Designing a minibinder against a bacterial DUF3368 domain-containing protein

The target is a DUF3368 domain-containing protein from bacteria.

Target sequence: MTTRVVVTDACVLINLIHVGRLPILDDLPGYEFVIPDHVYEEVADPSQRRALDEALGHGKLKKEPLVDLGAIELYASLRATLGSGEAACLAMAVTAGWMIASDERRLFRRQVVARLGQDRLMTTVRLYVLAIEAGLLSVEQADQDKDELERRRFRTGVASFRDLVKGRGWARIERPDPDRAHLRKRPASAQGVVQAKRA

Starting binder sequence: SSASEERVARALRRLLALEIRNKNSSRSVRREMDELFRELVRLFRRIRREGADEDTEAELRRLERRLRRLAREQRRRRRR

The predicted pose of the binder on its target:
């Protein structure tokens, strides 16, 4: 069994905090989630920081310092064009051979795909699909979270997670779901609205 | 890695820690940190490629002093 390590950006963390779903990062089988110190510092709101500290205290989500010299070297190069949290995430993931969790769609996404490939990019939508398939929450709970995130200006581009779980390749096994067929066939990425630009 | 490489690596790690602790620093301080990052990485690459010599040792000492001065200035600012 191979555990995949995912470096998680601040936007993903903040969205999960908003909907009370940080435990997904503890409980998702086959994955381990880490955050660089820069990302930890970006979560500055006292209540959000308390939630993050509680999750870190469980011991599954880990804060990782950027100490590998190759990673620091890459970080120094990337910070010229990326935010420091983004540069830290990418430098860490590239050097360690890890995945990144992020909903960014512009320069950062292009850098992640160019260096790691599309398959190592985990969006919030993909994270939720994995969590539903692992039995950590229902489609209905995920849709409620989606609606709350959309009130906060985070667009998933998805009408319901029911269609994503059943519309993926492994959901092609005969599943009886004649419901809403109005699925937009969009990638699992969506624009994030994140207010944490100041540490 | 050589002793000089490890010394540069230590300076880079100290600079990284300083950046994290001073995320709200002014644009001029951030520009100074950017330059220190660039110069230390360039120095590290040169030492790795060619080994350390008198010139690289002198430059490393200059960068270390500049890093220490920057760290002291940021500590004073925090005490206010």
């Amino acid at each position: 069994m191979t555990t995949r390590v995912v470096v998680t950006d601040a936007c993903v963390l903040i969205n999960l905090i908003h909907v009370g779903r940080l435990p997904i990062l503890d409980d998702l089988p086959g994955y381990e989630f880490v955050i660089p110190d820069h990302v930890y510092e970006e979560v500055a709101d006292p209540s959000q920081r308390r939630a993050l500290d509680e999750a870190l205290g469980h011991g599954k989500l880990k804060k990782e310092p950027l100490v590998d010299l190759g990673a620091i070297e890459l970080y120094a190069s990337l910070r010229a064009t990326l935010g420091s949290g983004e540069a830290a995430c990418l430098a860490m993931a590239v050097t360690a051979g890890w995945m990144i969790a992020s909903d960014e769609r512009r320069l950062f996404r292009r850098q992640v795909v160019a260096r790691l490939g599309q398959d190592r990019l985990m969006t919030t939508v993909r994270l939720y699909v994995l969590a539903i398939e692992a039995g950590l929450l229902s489609v209905e709970q995920a849709d409620q979270d989606k609606d709350e995130l959309e009130r906060r200006r985070f667009r998933t581009g998805v009408a319901s997670f029911r269609d994503l779980v059943k519309g993926r390749g492994w959901a092609r096994i005969e599943r009886p779901d004649p419901d809403r067929a109005h699925l937009r066939k969009r990638p699992a990425s969506a624009q994030g609205v994140v207010q944490a630009k100041r540490a | 890695s050589s002793a000089s490489e490890e010394r540069v690596a230590r300076a880079l790690r100290r600079l990284l820690a300083l950046e994290i602790r001073n995320k709200n620093s002014s644009r001029s301080v951030r520009r100074e940190m950017d330059e220190l990052f660039r110069e230390l990485v360039r120095l590290f690459r040169r030492i790795r490629r060619e080994g350390a010599d008198e010139d690289t040792e002198a430059e490393l000492r200059r960068l270390e002093r500049r890093l220490r001065r920057l760290a002291r200035e940021q500590r004073r600012r925090r005490r206010r």

All structures and mutation effects here are computed, and none has been measured experimentally.

Problem: The binder's Asn24 lies in the loop between its two helices and has no steady contact with the target. What does N24G do?

Solution: It is predicted to be strongly deleterious, and no reliable binding pose emerges. Contacts do not explain this, though glycine may loosen a loop that positions the helices. The starting design remains the incumbent, the best so far.

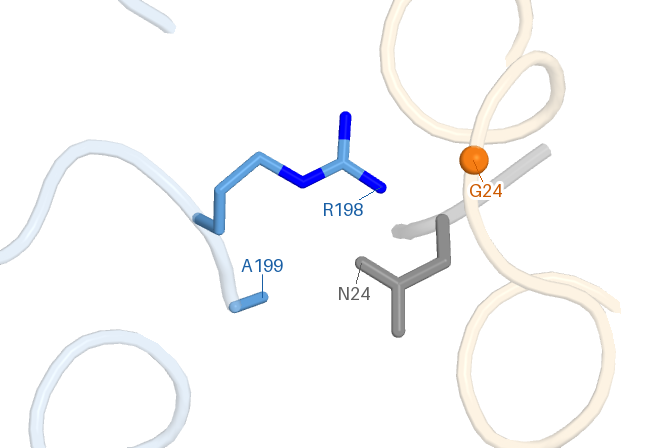
N24G overlaid on the incumbent's pose near target Arg198 and Ala199, with the old side chain gray, the new one orange and target residues blue. Only one of the repeated predictions is pictured each time, with dashes for its possible hydrogen bonds; the description keeps to bonds found in a majority of the models.

Problem: Val41, on the binder's second helix, only grazes target Glu73 and Ala76. How does V41H fare?

Solution: The mutation is predicted to be neutral and is not kept. The histidine rests against target Ala76 and Ser77, and binder Lys23 gains packing on target Glu41, but extra contact evidently need not bring an advantage.

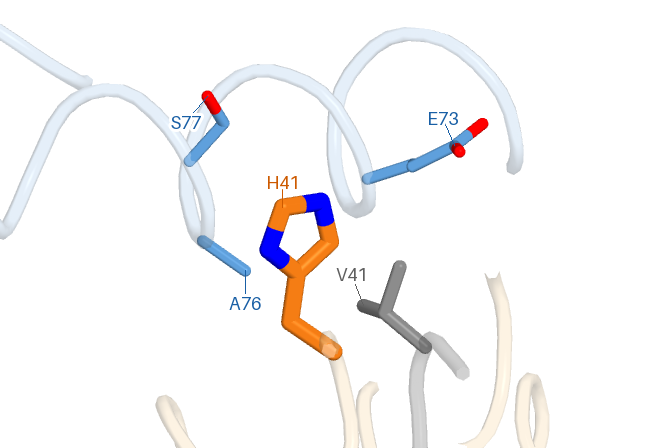
V41H beside target Glu73, Ala76 and Ser77.

Problem: Binder Glu19, in the first helix, hydrogen-bonds to target His38 and Tyr75 and forms a salt bridge with Arg79. In the second helix, Phe44 contacts target Leu69 and Arg48 pairs with target Glu73. What about E19K/N24E/F44W/R48D, which also alters the loop?

Solution: This is a far poorer predicted binder, with no dependable pose. Reversing two charges probably turns salt bridges into repulsions, although no single mutation can be blamed.

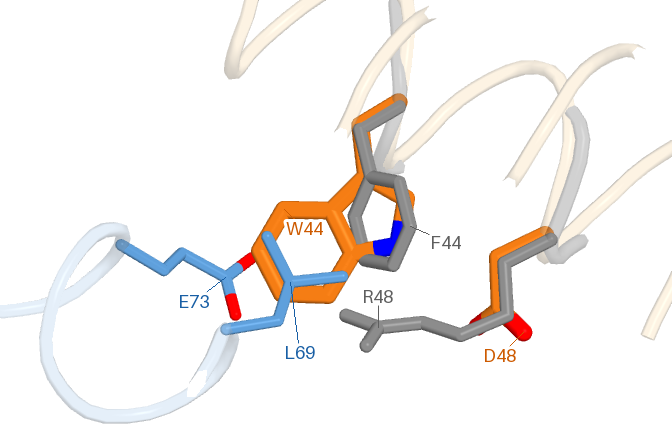
F44W and R48D overlaid on the incumbent's pose near target Leu69 and Glu73.

Problem: The binder's loop residue Lys23 brushes target Glu41 and Glu42. What follows from K23D?

Solution: It is predicted to be deleterious. The aspartate holds no steady contact, plausibly because the two glutamates repel it.

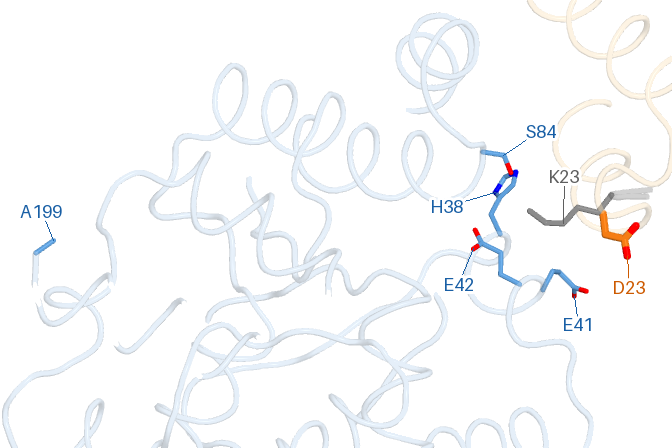
K23D with target His38, Glu41, Glu42 and Ser84.

Problem: On the binder's first helix, Leu12 lies against target Ile72, and Ile20 against target His38 and Glu41. Consider L12F/E19Y/I20K/F44Y, which also replaces the partners of target Arg79 and Leu69. What happens?

Solution: The set is predicted to be strongly deleterious and yields no trustworthy pose. Crowding by larger side chains and removal of the Glu19 charge are possible causes that this step cannot separate.

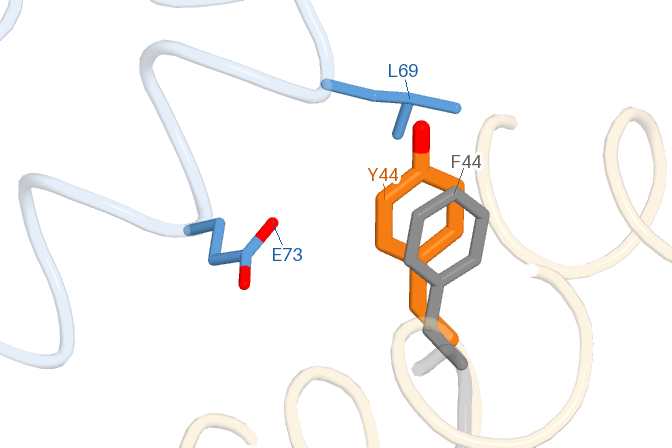
F44Y near target Leu69 and Glu73.

Problem: What does I20M alone do to the packing against target His38 and Glu41?

Solution: The prediction is neutral, so the incumbent stays. Methionine keeps both contacts and reaches target Asp37, while binder Lys23 packs against target Glu41. One sizeable nonpolar side chain seems about as good as another here.

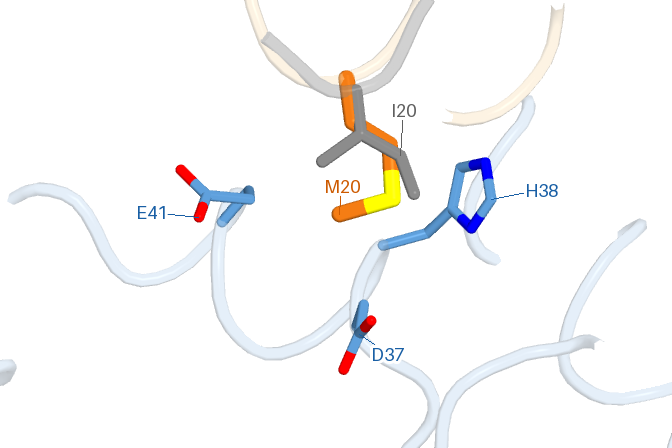
I20M with target Asp37, His38 and Glu41.

Problem: Leu16, in the binder's first helix, nestles among target His38, Leu66, Ile72 and Tyr75. What is the effect of L16V?

Solution: The variant is a better predicted binder and becomes the incumbent. Valine contacts target Leu66 and Tyr75, and binder Glu19 loses its hydrogen bond to target His38. Fewer contacts do not explain a gain, but a smaller hydrophobic side chain may fit this patch more comfortably.

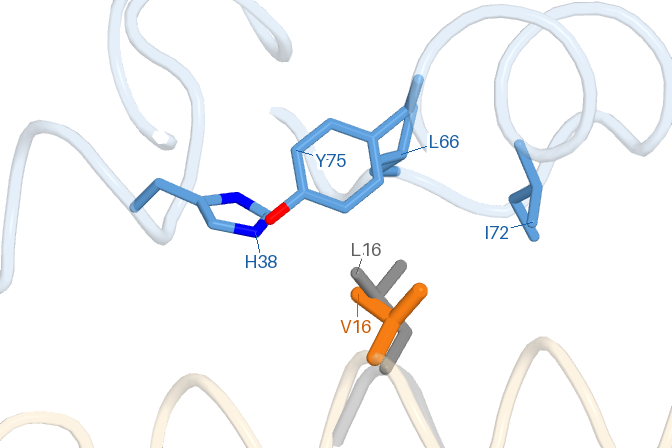
L16V among target His38, Leu66, Ile72 and Tyr75.

Problem: Binder Arg13, in the first helix, hydrogen-bonds to the backbone of target Val67 and leans on Ile72. Binder Lys23 now bonds to the backbone of target Glu41. How does R13F/V16W/E19M/K23Y, which also replaces the new valine and the partner of target Arg79, compare?

Solution: It is a much poorer predicted binder, lacking a credible pose. Several polar links are removed together, and tryptophan may overfill position 16. Their shares of the loss are unknown.

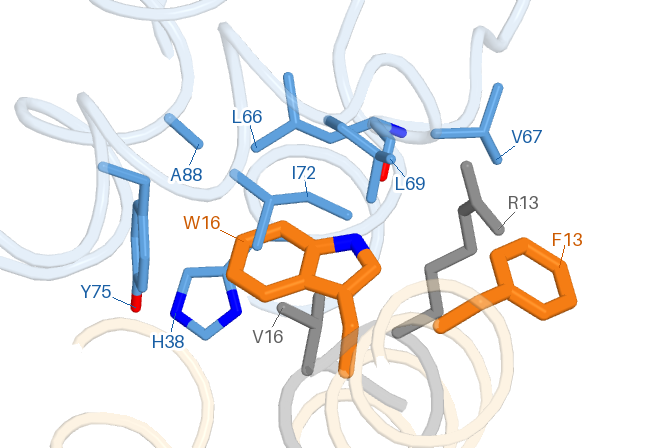
V16W and R13F near target His38, Leu66, Val67, Ile72 and Tyr75.

Problem: In the incumbent, Ile20 touches target Asp37, His38 and Glu41. What does I20E bring?

Solution: The mutation is predicted to be deleterious. Both the new glutamate and binder Glu19 hydrogen-bond to target His38, but the added negative charge sits close to target Asp37. That repulsion probably outweighs the bonds.

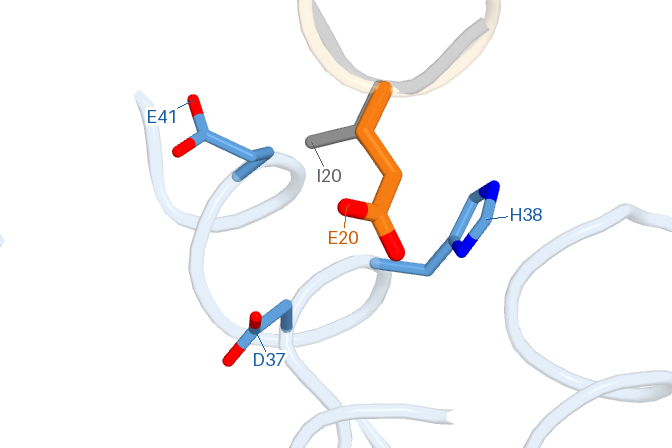
I20E with target Asp37, His38 and Glu41.

Problem: Binder Arg13 still engages the backbone of target Val67 and the side chain of Ile72. How does R13N do?

Solution: It gives a far poorer predicted binder. Asparagine bonds to the backbone of target Leu66 instead and loses the packing. Arginine's length likely lets it pack and hydrogen-bond at once.

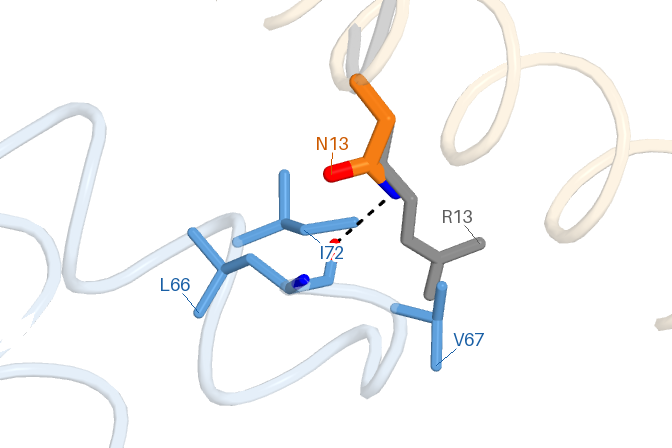
R13N near target Leu66, Val67 and Ile72, with the old binder overlaid on the new pose.

Problem: Return to binder Ile20, against target Asp37, His38 and Glu41. What comes of I20A?

Solution: It is predicted to be strongly beneficial and joins L16V in the incumbent. Alanine still touches target Asp37 and His38, while binder Glu19 gains contact with target Ser84, and binder Lys23 with target Glu42. A small, uncharged side chain may let the helix settle more snugly than isoleucine, methionine or glutamate allows.

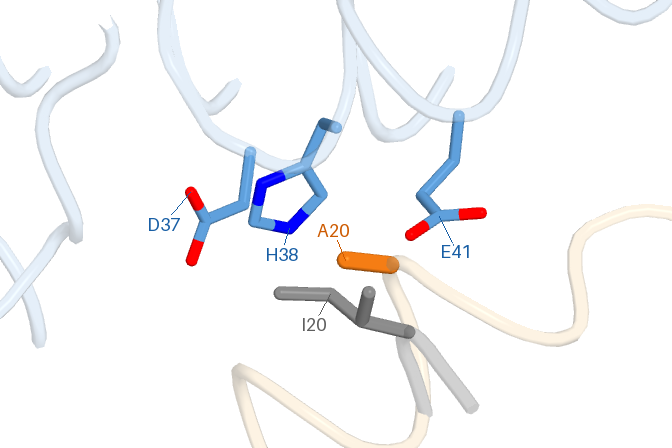
I20A with target Asp37, His38 and Glu41.

Problem: Binder Ala9, in the first helix, touches target Leu69. Binder Glu19 and the second helix's Asp34 both pair with target Arg79, and binder Arg45 with target Glu73. What does A9S/E19R/D34A/R45K do?

Solution: The combination is predicted to be strongly deleterious, and the binder adopts a different pose. Its Arg19 and Ala34 have no steady partners, Ser9 skims target Tyr75 and Ala76, and Lys45 moves to target Val67 and Ile72. Losing both acids around target Arg79 is a plausible but unisolated cause.

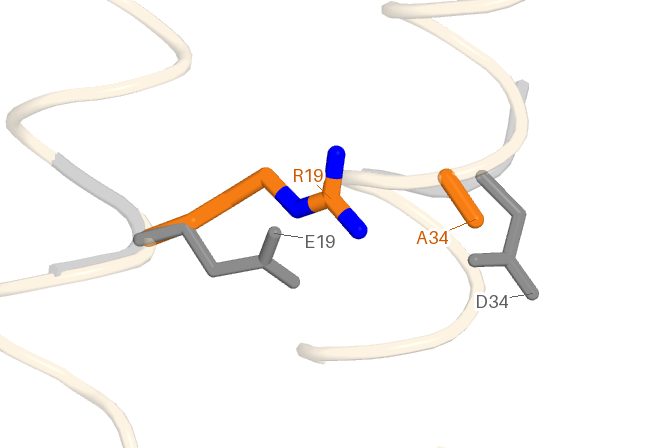
E19R and D34A, with the old binder overlaid on the new pose and no target residue close enough to draw.

Problem: Arg30, on the binder's second helix, makes only glancing contact with target Arg79, which shares its charge. What does R30Q change?

Solution: The variant is a much poorer predicted binder. The glutamine has no steady contact, binder Glu19 loses its packing on target Arg79, and binder Lys23 gains a hydrogen bond to target Ser84. These shifts hardly explain so large a loss, though Arg30 might help position its neighbours.

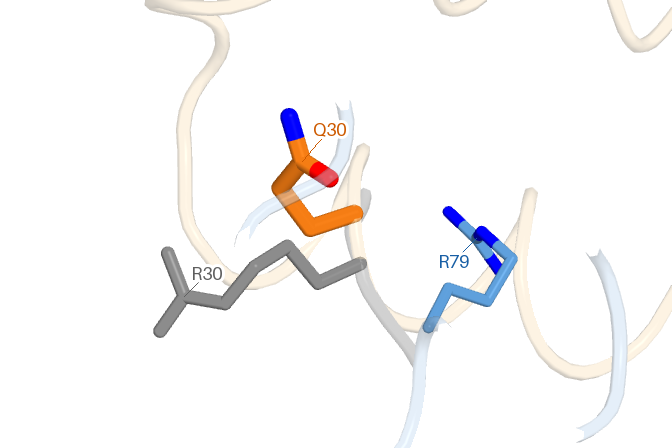
R30Q near target Arg79.

Problem: Binder Phe44 rests on target Leu69. What is the result of F44L?

Solution: The predicted effect is deleterious. Leucine contacts target Leu69 and Glu73, but binder Arg45 loses its salt bridge to the latter, and binder Glu19 trades packing on target Arg79 and Ser84 for Tyr75. Phenylalanine's particular shape may keep the helices aligned on the target.

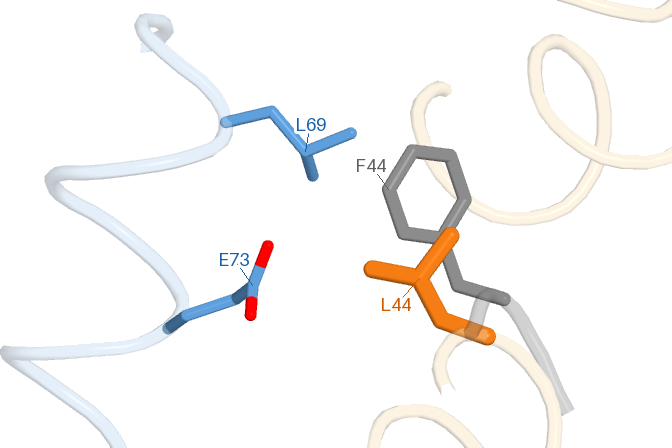
F44L with target Leu69 and Glu73.

Problem: Phe37, in the binder's second helix, covers target Tyr75, Ala76 and Arg79. Binder Leu12, Arg13 and Glu19 engage target Ile72, Val67 and Arg79, respectively. How does L12E/R13Y/E19R/F37L perform?

Solution: It is predicted to be strongly deleterious, with no convincing pose. A charge against hydrophobic target Ile72, a lost backbone bond and an arginine facing target Arg79 could each contribute, but none is tested alone.

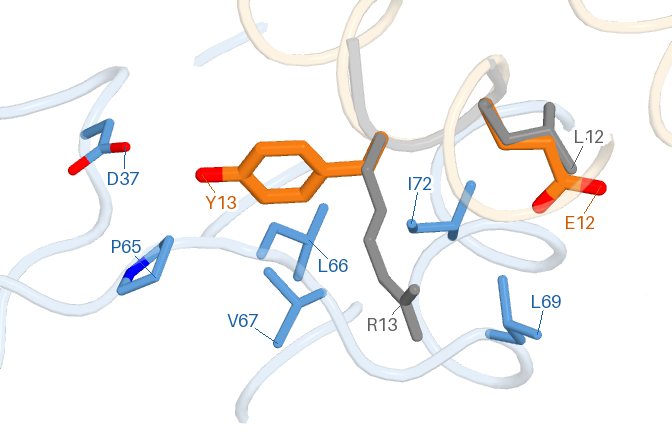
R13Y and L12E overlaid on the incumbent's pose near target Leu66, Val67, Leu69 and Ile72.

Problem: Binder Leu12 sits against target Ile72. What happens with its isomer, in L12I?

Solution: The result is a far poorer predicted binder. Isoleucine keeps that contact, yet binder Val16 loses target Ile72, and binder Glu19 its packing on target Arg79 and Ser84. Branching nearer the backbone may nudge the helix out of place.

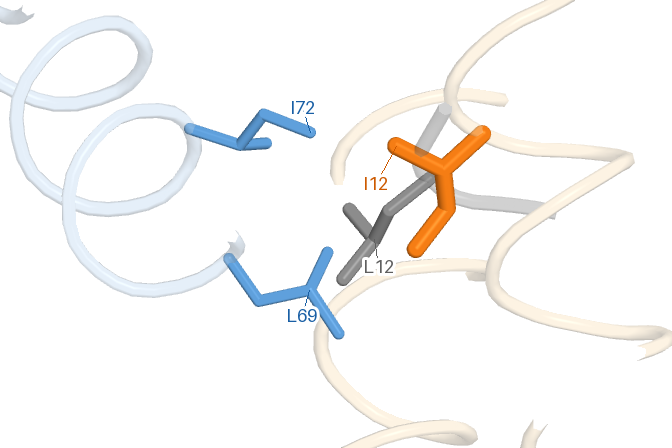
L12I with target Leu69 and Ile72.

Problem: Binder Glu5, in the first helix, has no steady partner. Binder Ala9 touches target Leu69, binder Lys23 touches target Glu42, and binder Phe37 spans target Tyr75, Ala76 and Arg79. What does E5Q/A9E/K23P/F37L do?

Solution: The set is predicted to be beneficial and enters the incumbent. Binder Gln5 remains free, Glu9 keeps target Leu69, Pro23 meets target Glu41, and Leu37 keeps target Tyr75 and Ala76. Binder Leu12, Glu19 and Phe44 gain packing on target Leu69, Tyr75 and Glu73, respectively, though Glu19 retains only its salt bridge with target Arg79. Proline may stiffen the loop, but no mutation can be credited individually. F37L, seen earlier in a poor combination, is tolerated in this one.

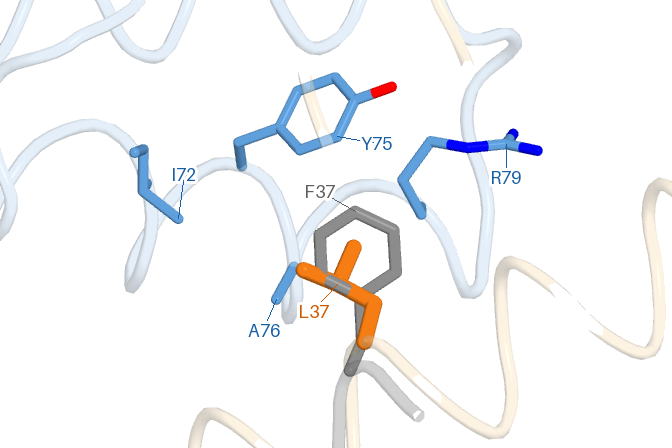
F37L with target Ile72, Tyr75, Ala76 and Arg79.

The best design overall carries E5Q/A9E/L16V/I20A/K23P/F37L. It is a far better predicted binder than the start, with a confidently modelled interface.

Final binder sequence: SSASQERVERALRRLVALEARNPNSSRSVRREMDELLRELVRLFRRIRREGADEDTEAELRRLERRLRRLAREQRRRRRR

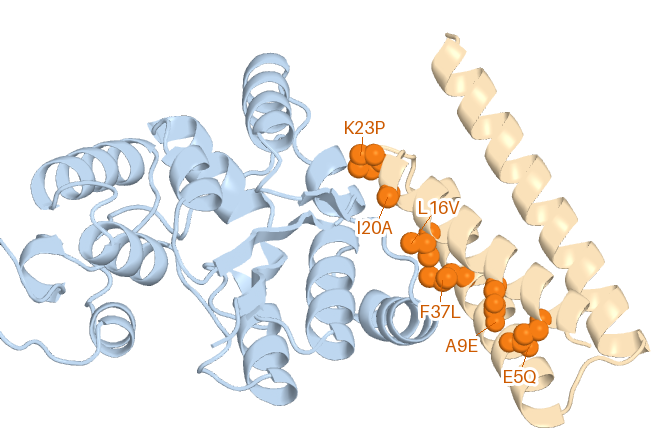
The final complex, with the target pale blue, the binder pale orange and side chains that differ from the start as orange spheres.

The predictions favor closely fitted hydrophobic side chains against target Leu66, Leu69, Ile72, Tyr75 and Ala76: leucine at binder position 12, valine at 16, phenylalanine at 44, and leucine or phenylalanine at 37. Position 20, facing target Asp37 and His38, does best with a small, uncharged alanine.

Around this core, they favor binder Arg13 reaching the backbone of target Val67, and complementary charges: binder Glu19 and Asp34 for target Arg79, and binder Arg45 and Arg48 for target Glu73. Those salt bridges persist in the best model, although none was mutated alone.

The predictions argue against acids at binder positions 20 and 23, near the target's own acids, and against even conservative swaps such as L12I and F44L. Binder Asn24 and Arg30 also appear worth keeping, although they scarcely meet the target.